Side-chain variation in a nanobody against a Bacillales disulfide oxidoreductase

The target is a disulfide oxidoreductase from Bacillales: MSQTIIEVYGAEQLCASCVNLPSSTETYDWIQAAIGRTFETEDIAFSYVDIHKPLKEAERSFAQRILNDEYYYPVVLVNGKVVGEGNPRLKSIYKALEDAGIERIRDDRR

The starting nanobody, numbered sequentially along its chain, is: EVQLVESGGGLVQPGGSLRLSCAASGRSFSGDMLAWYRQAPGKGRELVAGINSGGSTVYADSVKGRFTISRDNAKNTLYLQMNSLRPEDTAVYYCAAVSLSFSLLHADDEDSFEYWGQGTLVTVSS

All structures and binding outcomes described here are computed predictions, and none has been measured.

The first step introduces L105G and S112E into the binder's CDR3 loop. Leu105 rests against target Asn20, Leu21 and Pro22, while Ser112 hydrogen-bonds to target Trp30 and has a backbone hydrogen bond with Arg37. Predicted binding is much weaker, and no reliable complex emerges. Lost hydrophobic surface or crowding near Trp30 could be responsible. The starting design remains the template, which is replaced only when a variant improves on it.

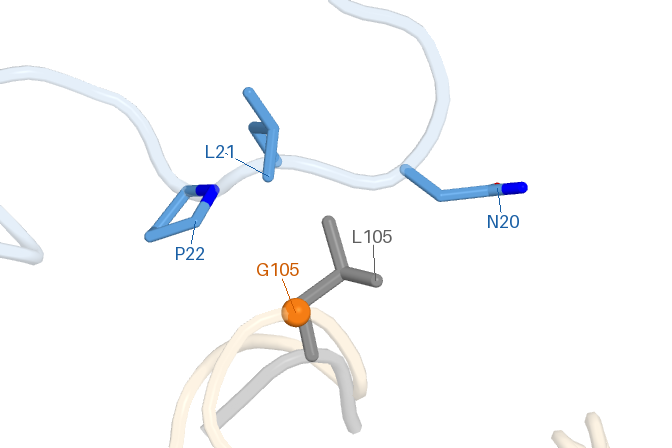
L105G beside target Asn20, Leu21 and Pro22, with the old side chain in gray, the new in orange and target residues in blue. These views use one predicted model apiece and draw its polar contacts as dashes; some don't hold up in repeat predictions, and the text doesn't count them.

The second step pairs S112L with E114Q, changing the same serine and a glutamate that lies against target Arg37. The variant is a far poorer predicted binder, with no dependable placement. Leucine cannot supply the serine's hydroxyl, and glutamine removes a negative charge beside the arginine, so both may contribute.

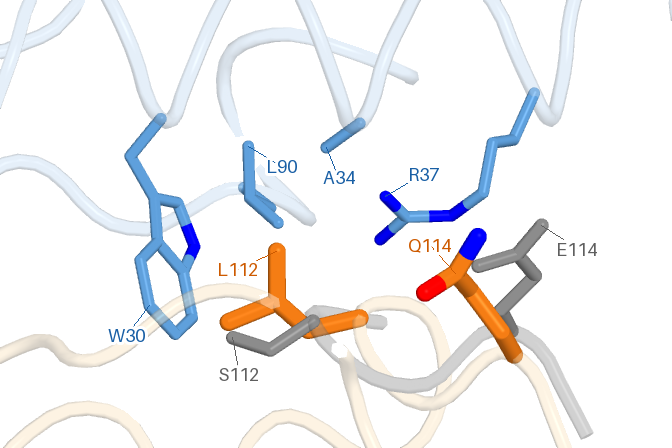
S112L and E114Q with target Trp30, Ala34, Arg37 and Leu90.

Next come F102N, S103H, H106N and Y115Q. Phe102 covers target Asp29, Trp30 and Ala33, Ser103 meets target Pro22 and Glu26, and His106 touches Pro22 and Trp30; Tyr115 has no consistent partner. Predicted binding is weaker, and the binder's position is uncertain. Small polar asparagines probably cover the tryptophan less well than the rings they replace.

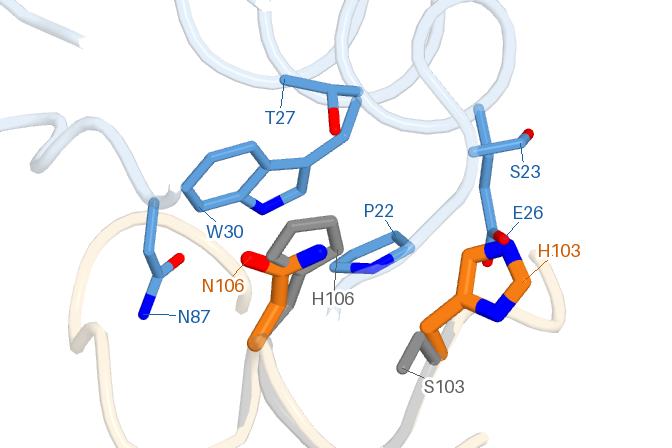
S103H and H106N, superimposed on the template's pose, near target Pro22, Glu26 and Trp30.

Step four combines F102P and S103Y with D108Y and E110D. Binder Asp108 and Glu110 form salt bridges with target Arg89 and Lys91, respectively. This combination weakens predicted binding greatly and yields no trustworthy structure. Proline may distort the loop, and the charge pairs may also suffer.

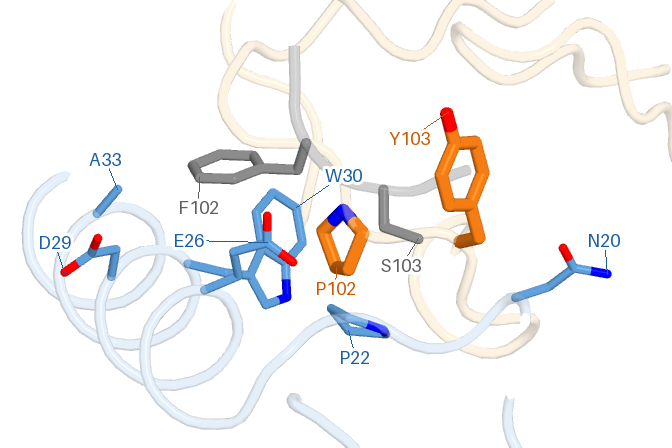
S103Y and F102P with target Pro22, Glu26, Asp29, Trp30 and Ala33.

Step five makes F102I and D108N, replacing the ring on the target's Trp30 helix and the aspartate paired with its Arg89. Predicted binding is much stronger, and the variant becomes the template. Ile102 touches only Trp30, and Asn108 keeps a backbone hydrogen bond with Arg89 but no salt bridge. Elsewhere in the binder, Ser103 loses its contacts, Leu100 reaches target Ala33, Leu105 gains a backbone hydrogen bond with target Asn87, and His106 hydrogen-bonds to target Thr27. The loop seems to settle more favorably, although neither mutation can be credited alone.

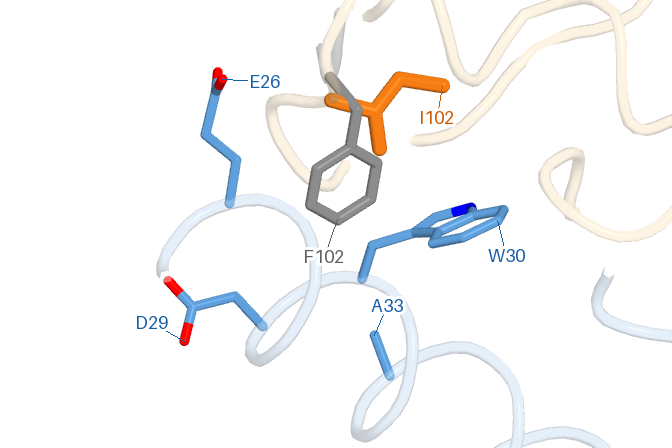
F102I with target Glu26, Asp29, Trp30 and Ala33.

In step six, L105F and S112A alter the leucine on the target's Asn20 to Pro22 loop and the serine bonded to its Trp30. The result is a much poorer predicted binder. Phe105 lies against target Leu21, Pro22 and Asn87, while Ala112 touches Trp30 without a hydrogen bond. The bonds from binder His106 to Thr27 and from binder Asp111 to Arg37 also disappear. The missing hydroxyl is a plausible cause.

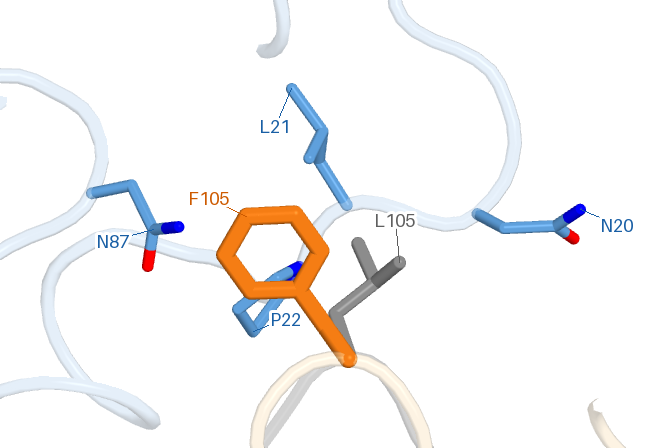
L105F with target Asn20, Leu21, Pro22 and Asn87.

D109W and D111V follow. Asp109 sits among target Trp30, Arg89 and Leu90, pairing with the arginine and hydrogen-bonding to the leucine's backbone. Asp111 contacts target Arg37, Leu90 and Tyr94 and forms a salt bridge with Lys91. Predicted binding is far weaker, with no convincing pose, probably because hydrophobic side chains cannot replace carboxylates on this basic surface.

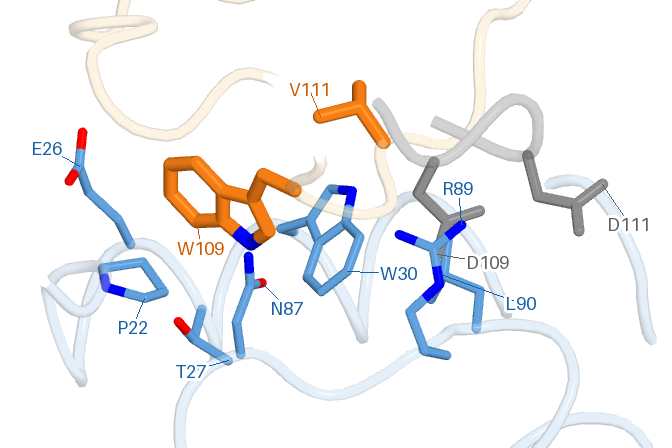
D109W and D111V, superimposed on the template's pose, near target Trp30, Asn87, Arg89 and Leu90.

Step eight joins L100Y to L105F. Leu100 touches target Ala33, and Leu105 lies along the target's Asn20 to Pro22 loop. This variant is a better predicted binder, and both mutations are carried forward. Tyr100 retains Ala33 and adds a hydrogen bond to target Arg37, while Phe105 covers Leu21, Pro22 and Asn87, although His106 loses its bond to Thr27. Since phenylalanine is accommodated here, S112A becomes the likelier cause of the loss in step six.

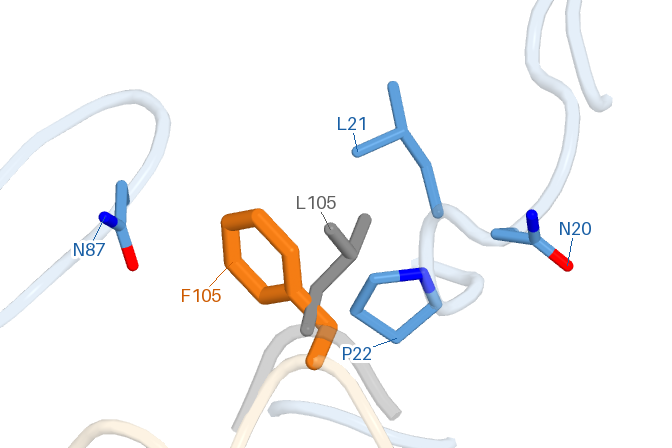
L105F among target Asn20, Leu21, Pro22 and Asn87.

Step nine comprises F105W, N108D, F113E and E114Y. Phe105 occupies the patch just described, Asn108 bonds to target Arg89, Phe113 grazes target Arg37, and Glu114 rests against that same residue. Predicted binding becomes much weaker. No reliable pose is available to explain why, though the larger rings may be hard to fit.

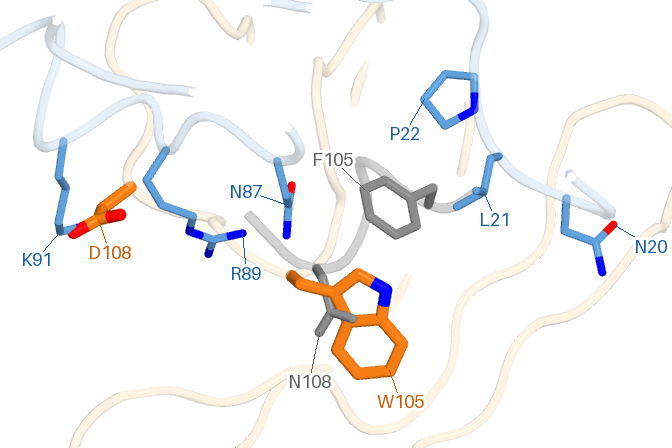
F105W and N108D, superimposed on the template's pose, near target Leu21, Pro22, Asn87 and Arg89.

N108Y and D109G then change two neighboring binder residues that both engage target Arg89. The variant is a far poorer predicted binder and cannot be placed with confidence. Glycine removes the carboxylate that meets Arg89 and the Leu90 backbone, a likely cost, but the bulky tyrosine may also interfere.

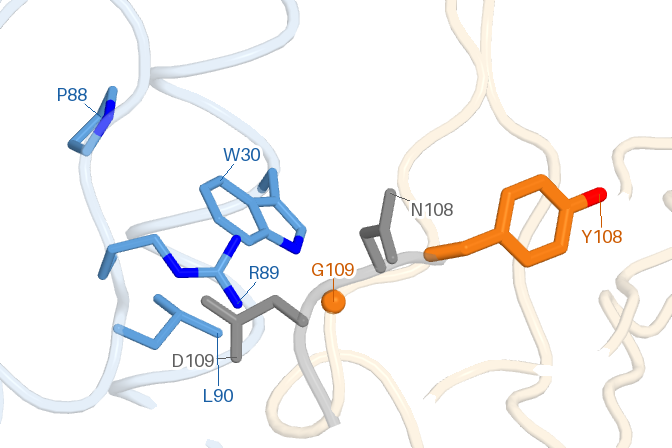
D109G and N108Y, superimposed on the template's pose, near target Trp30, Pro88, Arg89 and Leu90.

Step eleven makes F29V and N108D. Binder Phe29, in CDR1, has no lasting contact with the target, while Asn108 has its backbone bond with Arg89. Predicted binding is essentially unchanged, so the template stays. Asp108 recovers the salt bridge, and Ser103 again touches target Pro22. The extra charge pair apparently adds little, perhaps because binder Asp109 already pairs with that arginine.

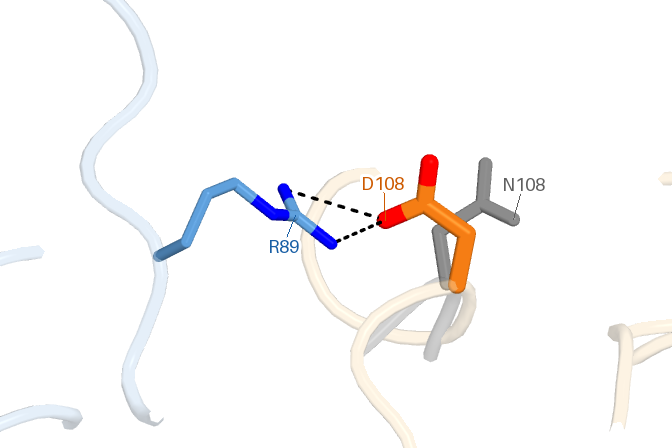
N108D with target Arg89.

With F113N and E114A, step twelve replaces the phenylalanine that brushes target Arg37 and the glutamate that lies against it. Predicted binding is much weaker, and the complex is poorly defined. The acid may matter beside the arginine, or the phenylalanine may support the loop's own shape.

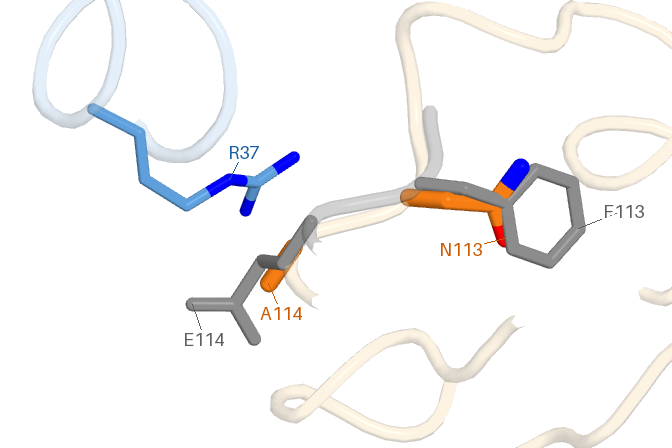
E114A and F113N with target Arg37.

Step thirteen introduces S99D, Y100L, F105G and N108D. Ser99 has no regular partner, whereas Tyr100 meets target Ala33 and Arg37, Phe105 covers target Leu21, Pro22 and Asn87, and Asn108 bonds to Arg89. A much poorer predicted binder results. Asp99 and Leu100 make no persistent contact, Gly105 only brushes Trp30, and Asp108 scarcely reaches Asn87 and Arg89. Losing both aromatic side chains probably loosens the loop's hold.

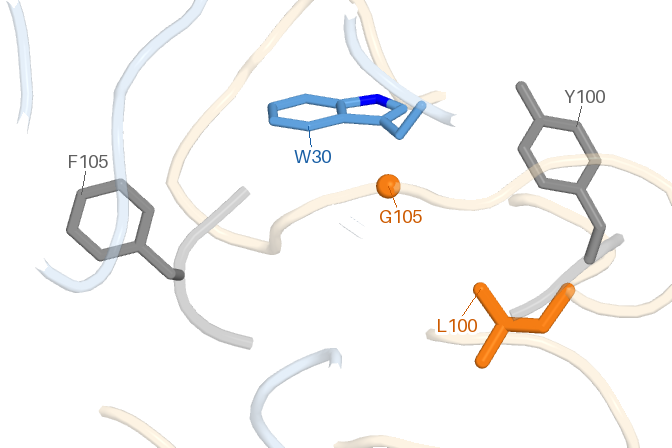
F105G and Y100L near target Trp30, with the old binder superimposed on the new pose.

S28T and S112G alter a CDR1 serine without stable target contacts and the CDR3 serine bonded to Trp30. Predicted binding is weaker. Thr28 likewise finds no partner, while Gly112 keeps the backbone bond with Arg37 but loses the bond to Trp30. Binder Asn108 gains a hydrogen bond to Arg89, and binder Asp111 loses its bond with Arg37. The absent hydroxyl at 112 is again the likely cause.

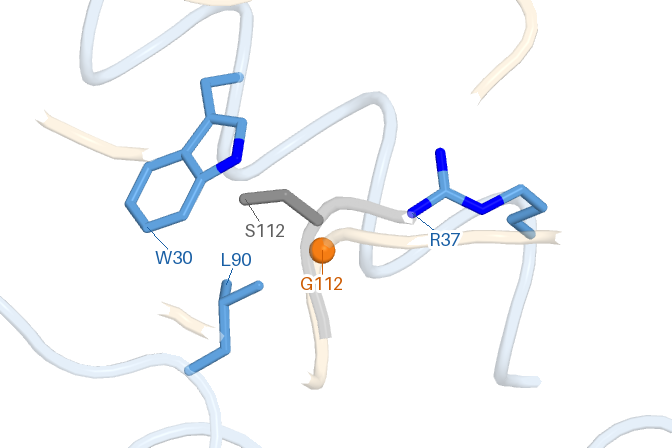
S112G with target Trp30, Arg37 and Leu90.

Step fifteen couples S112G with D109L, changing both that serine and the aspartate set against target Trp30, Arg89 and Leu90. Here predicted binding is far weaker, and no credible pose remains. The loss exceeds that of the preceding step, suggesting that leucine, despite its similar shape, cannot stand in for the charged aspartate.

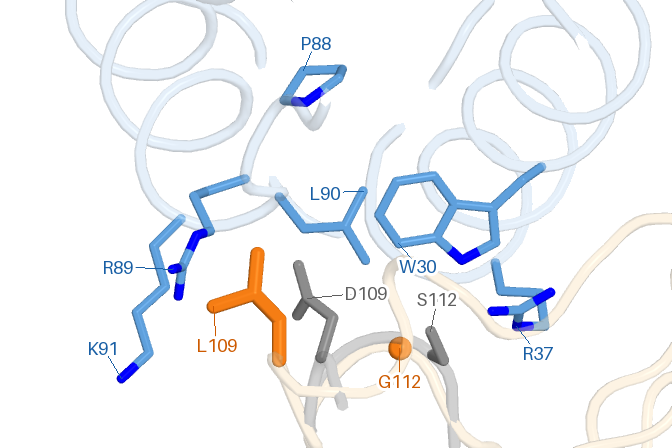
D109L and S112G with target Trp30, Arg37, Arg89 and Leu90.

In step sixteen, I102F and S112G replace two residues that contact target Trp30. The variant is a poorer predicted binder. Phe102 touches Trp30 and Ala33, but Gly112 lacks the bond to the tryptophan. Binder Tyr100 and Asp111 lose their bonds with Arg37, and Asp111 also gives up its Lys91 salt bridge while gaining a backbone bond with target Tyr94. The resemblance to step fourteen points to the glycine.

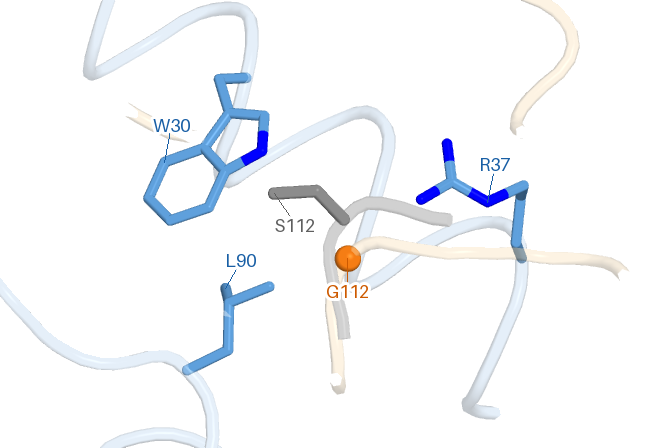
S112G beside target Trp30, Arg37 and Leu90.

Step seventeen makes I102V, F105L, H106F and D109E. Ile102 touches target Trp30, Phe105 covers the Leu21 patch, His106 lies against target Pro22, Thr27 and Trp30, and Asp109 holds Arg89 and the Leu90 backbone. Predicted binding is much weaker. Val102 retains Trp30 and Phe106 additionally reaches target Glu26, but Leu105 misses Asn87. Glu109 keeps the salt bridge while losing Leu90, and binder Glu110 parts from Lys91. The longer acid may fit poorly, although its effect is not isolated.

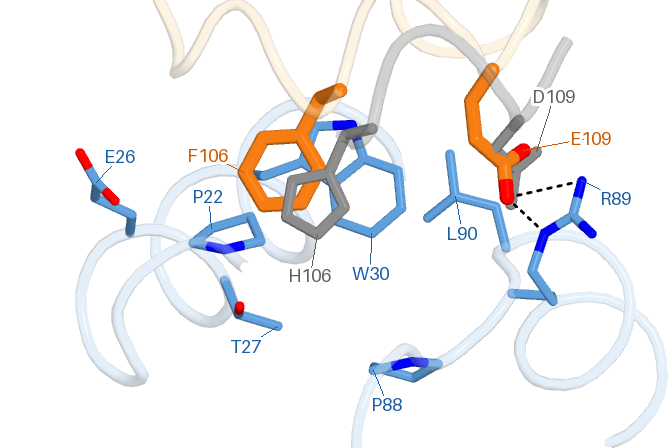
D109E and H106F with target Pro22, Thr27, Trp30, Arg89 and Leu90.

H106M and E114Y next replace the same histidine and the glutamate beside target Arg37. This is a far poorer predicted binder. Met106 touches Pro22, Glu26 and Trp30 but not Thr27, and Tyr114 still lies against Arg37. That arginine gains a hydrogen bond with binder Tyr115 but loses those with binder Tyr100, Asp111 and Ser112. Disturbance of this polar network may explain the decline, as may the loss of the histidine.

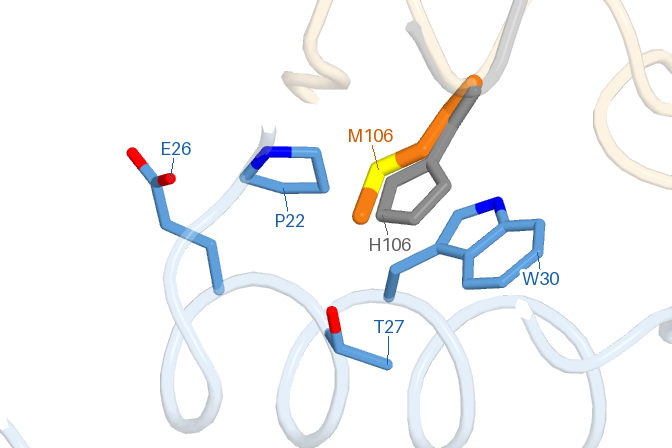
H106M with target Pro22, Glu26, Thr27 and Trp30.

Step nineteen combines V98E, S101E, I102F and N108D. Val98 and Ser101 have no consistent target contacts, Ile102 touches Trp30, and Asn108 bonds to Arg89. Predicted binding is stronger, and all four mutations enter the template. Glu98 forms a salt bridge with target Arg37, Glu101 remains unengaged, Phe102 rests on Trp30, and Asp108 pairs with Arg89. Tyr100 loses its Arg37 bond but reaches target Asp29, while Ser103 regains Pro22 and His106 its bond to Thr27. Because I102F and N108D showed no evident benefit earlier, the new charge pair at Arg37 is an attractive explanation, but no variant tests it alone.

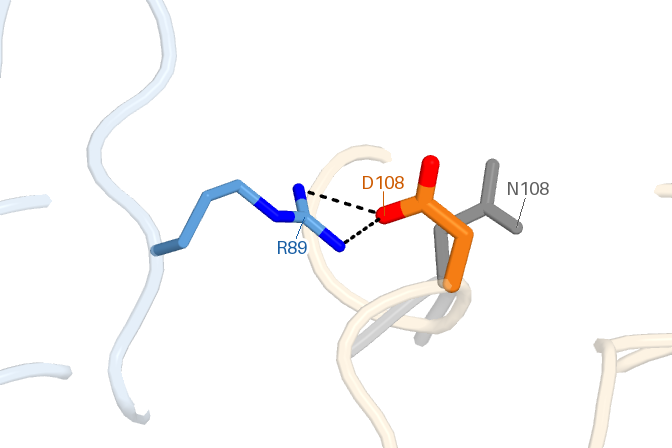
N108D beside target Arg89.

This variant is the best of the series and a far better predicted binder than the start. It differs by V98E, L100Y, S101E and L105F, since positions 102 and 108 have returned to their starting residues. Its sequence is: EVQLVESGGGLVQPGGSLRLSCAASGRSFSGDMLAWYRQAPGKGRELVAGINSGGSTVYADSVKGRFTISRDNAKNTLYLQMNSLRPEDTAVYYCAAESYEFSLFHADDEDSFEYWGQGTLVTVSS

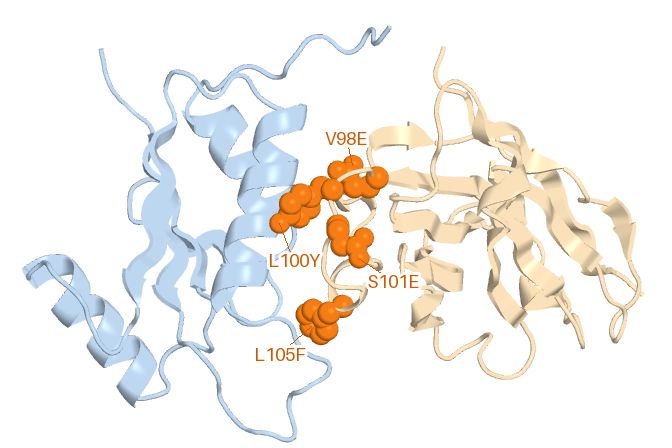
The whole final complex, with the target in pale blue, the binder in pale orange and side chains that differ from the start as orange spheres.

Taken together, the predictions favor a CDR3 that surrounds target Trp30 and offers acidic side chains to Arg37, Arg89 and Lys91. The clearest preferences are for binder Ser112, whose small hydroxyl bonds to the tryptophan, and Asp109, whose short acidic side chain reaches both Arg89 and the Leu90 backbone. Every variant that replaces either is a poorer predicted binder. Binder Glu98, Glu110, Asp111 and Glu114 complete the acidic surface, and position 108 accepts aspartate or asparagine.

Elsewhere the models favor Tyr100 against target Asp29 and Ala33, phenylalanine or isoleucine at 102 on Trp30, Phe105 over target Leu21, Pro22 and Asn87, and His106 beside target Thr27. They disfavor glycine at 105, proline or asparagine at 102, tyrosine at 108, and loss of the acids at 111 and 114, although each of these is seen only alongside other mutations.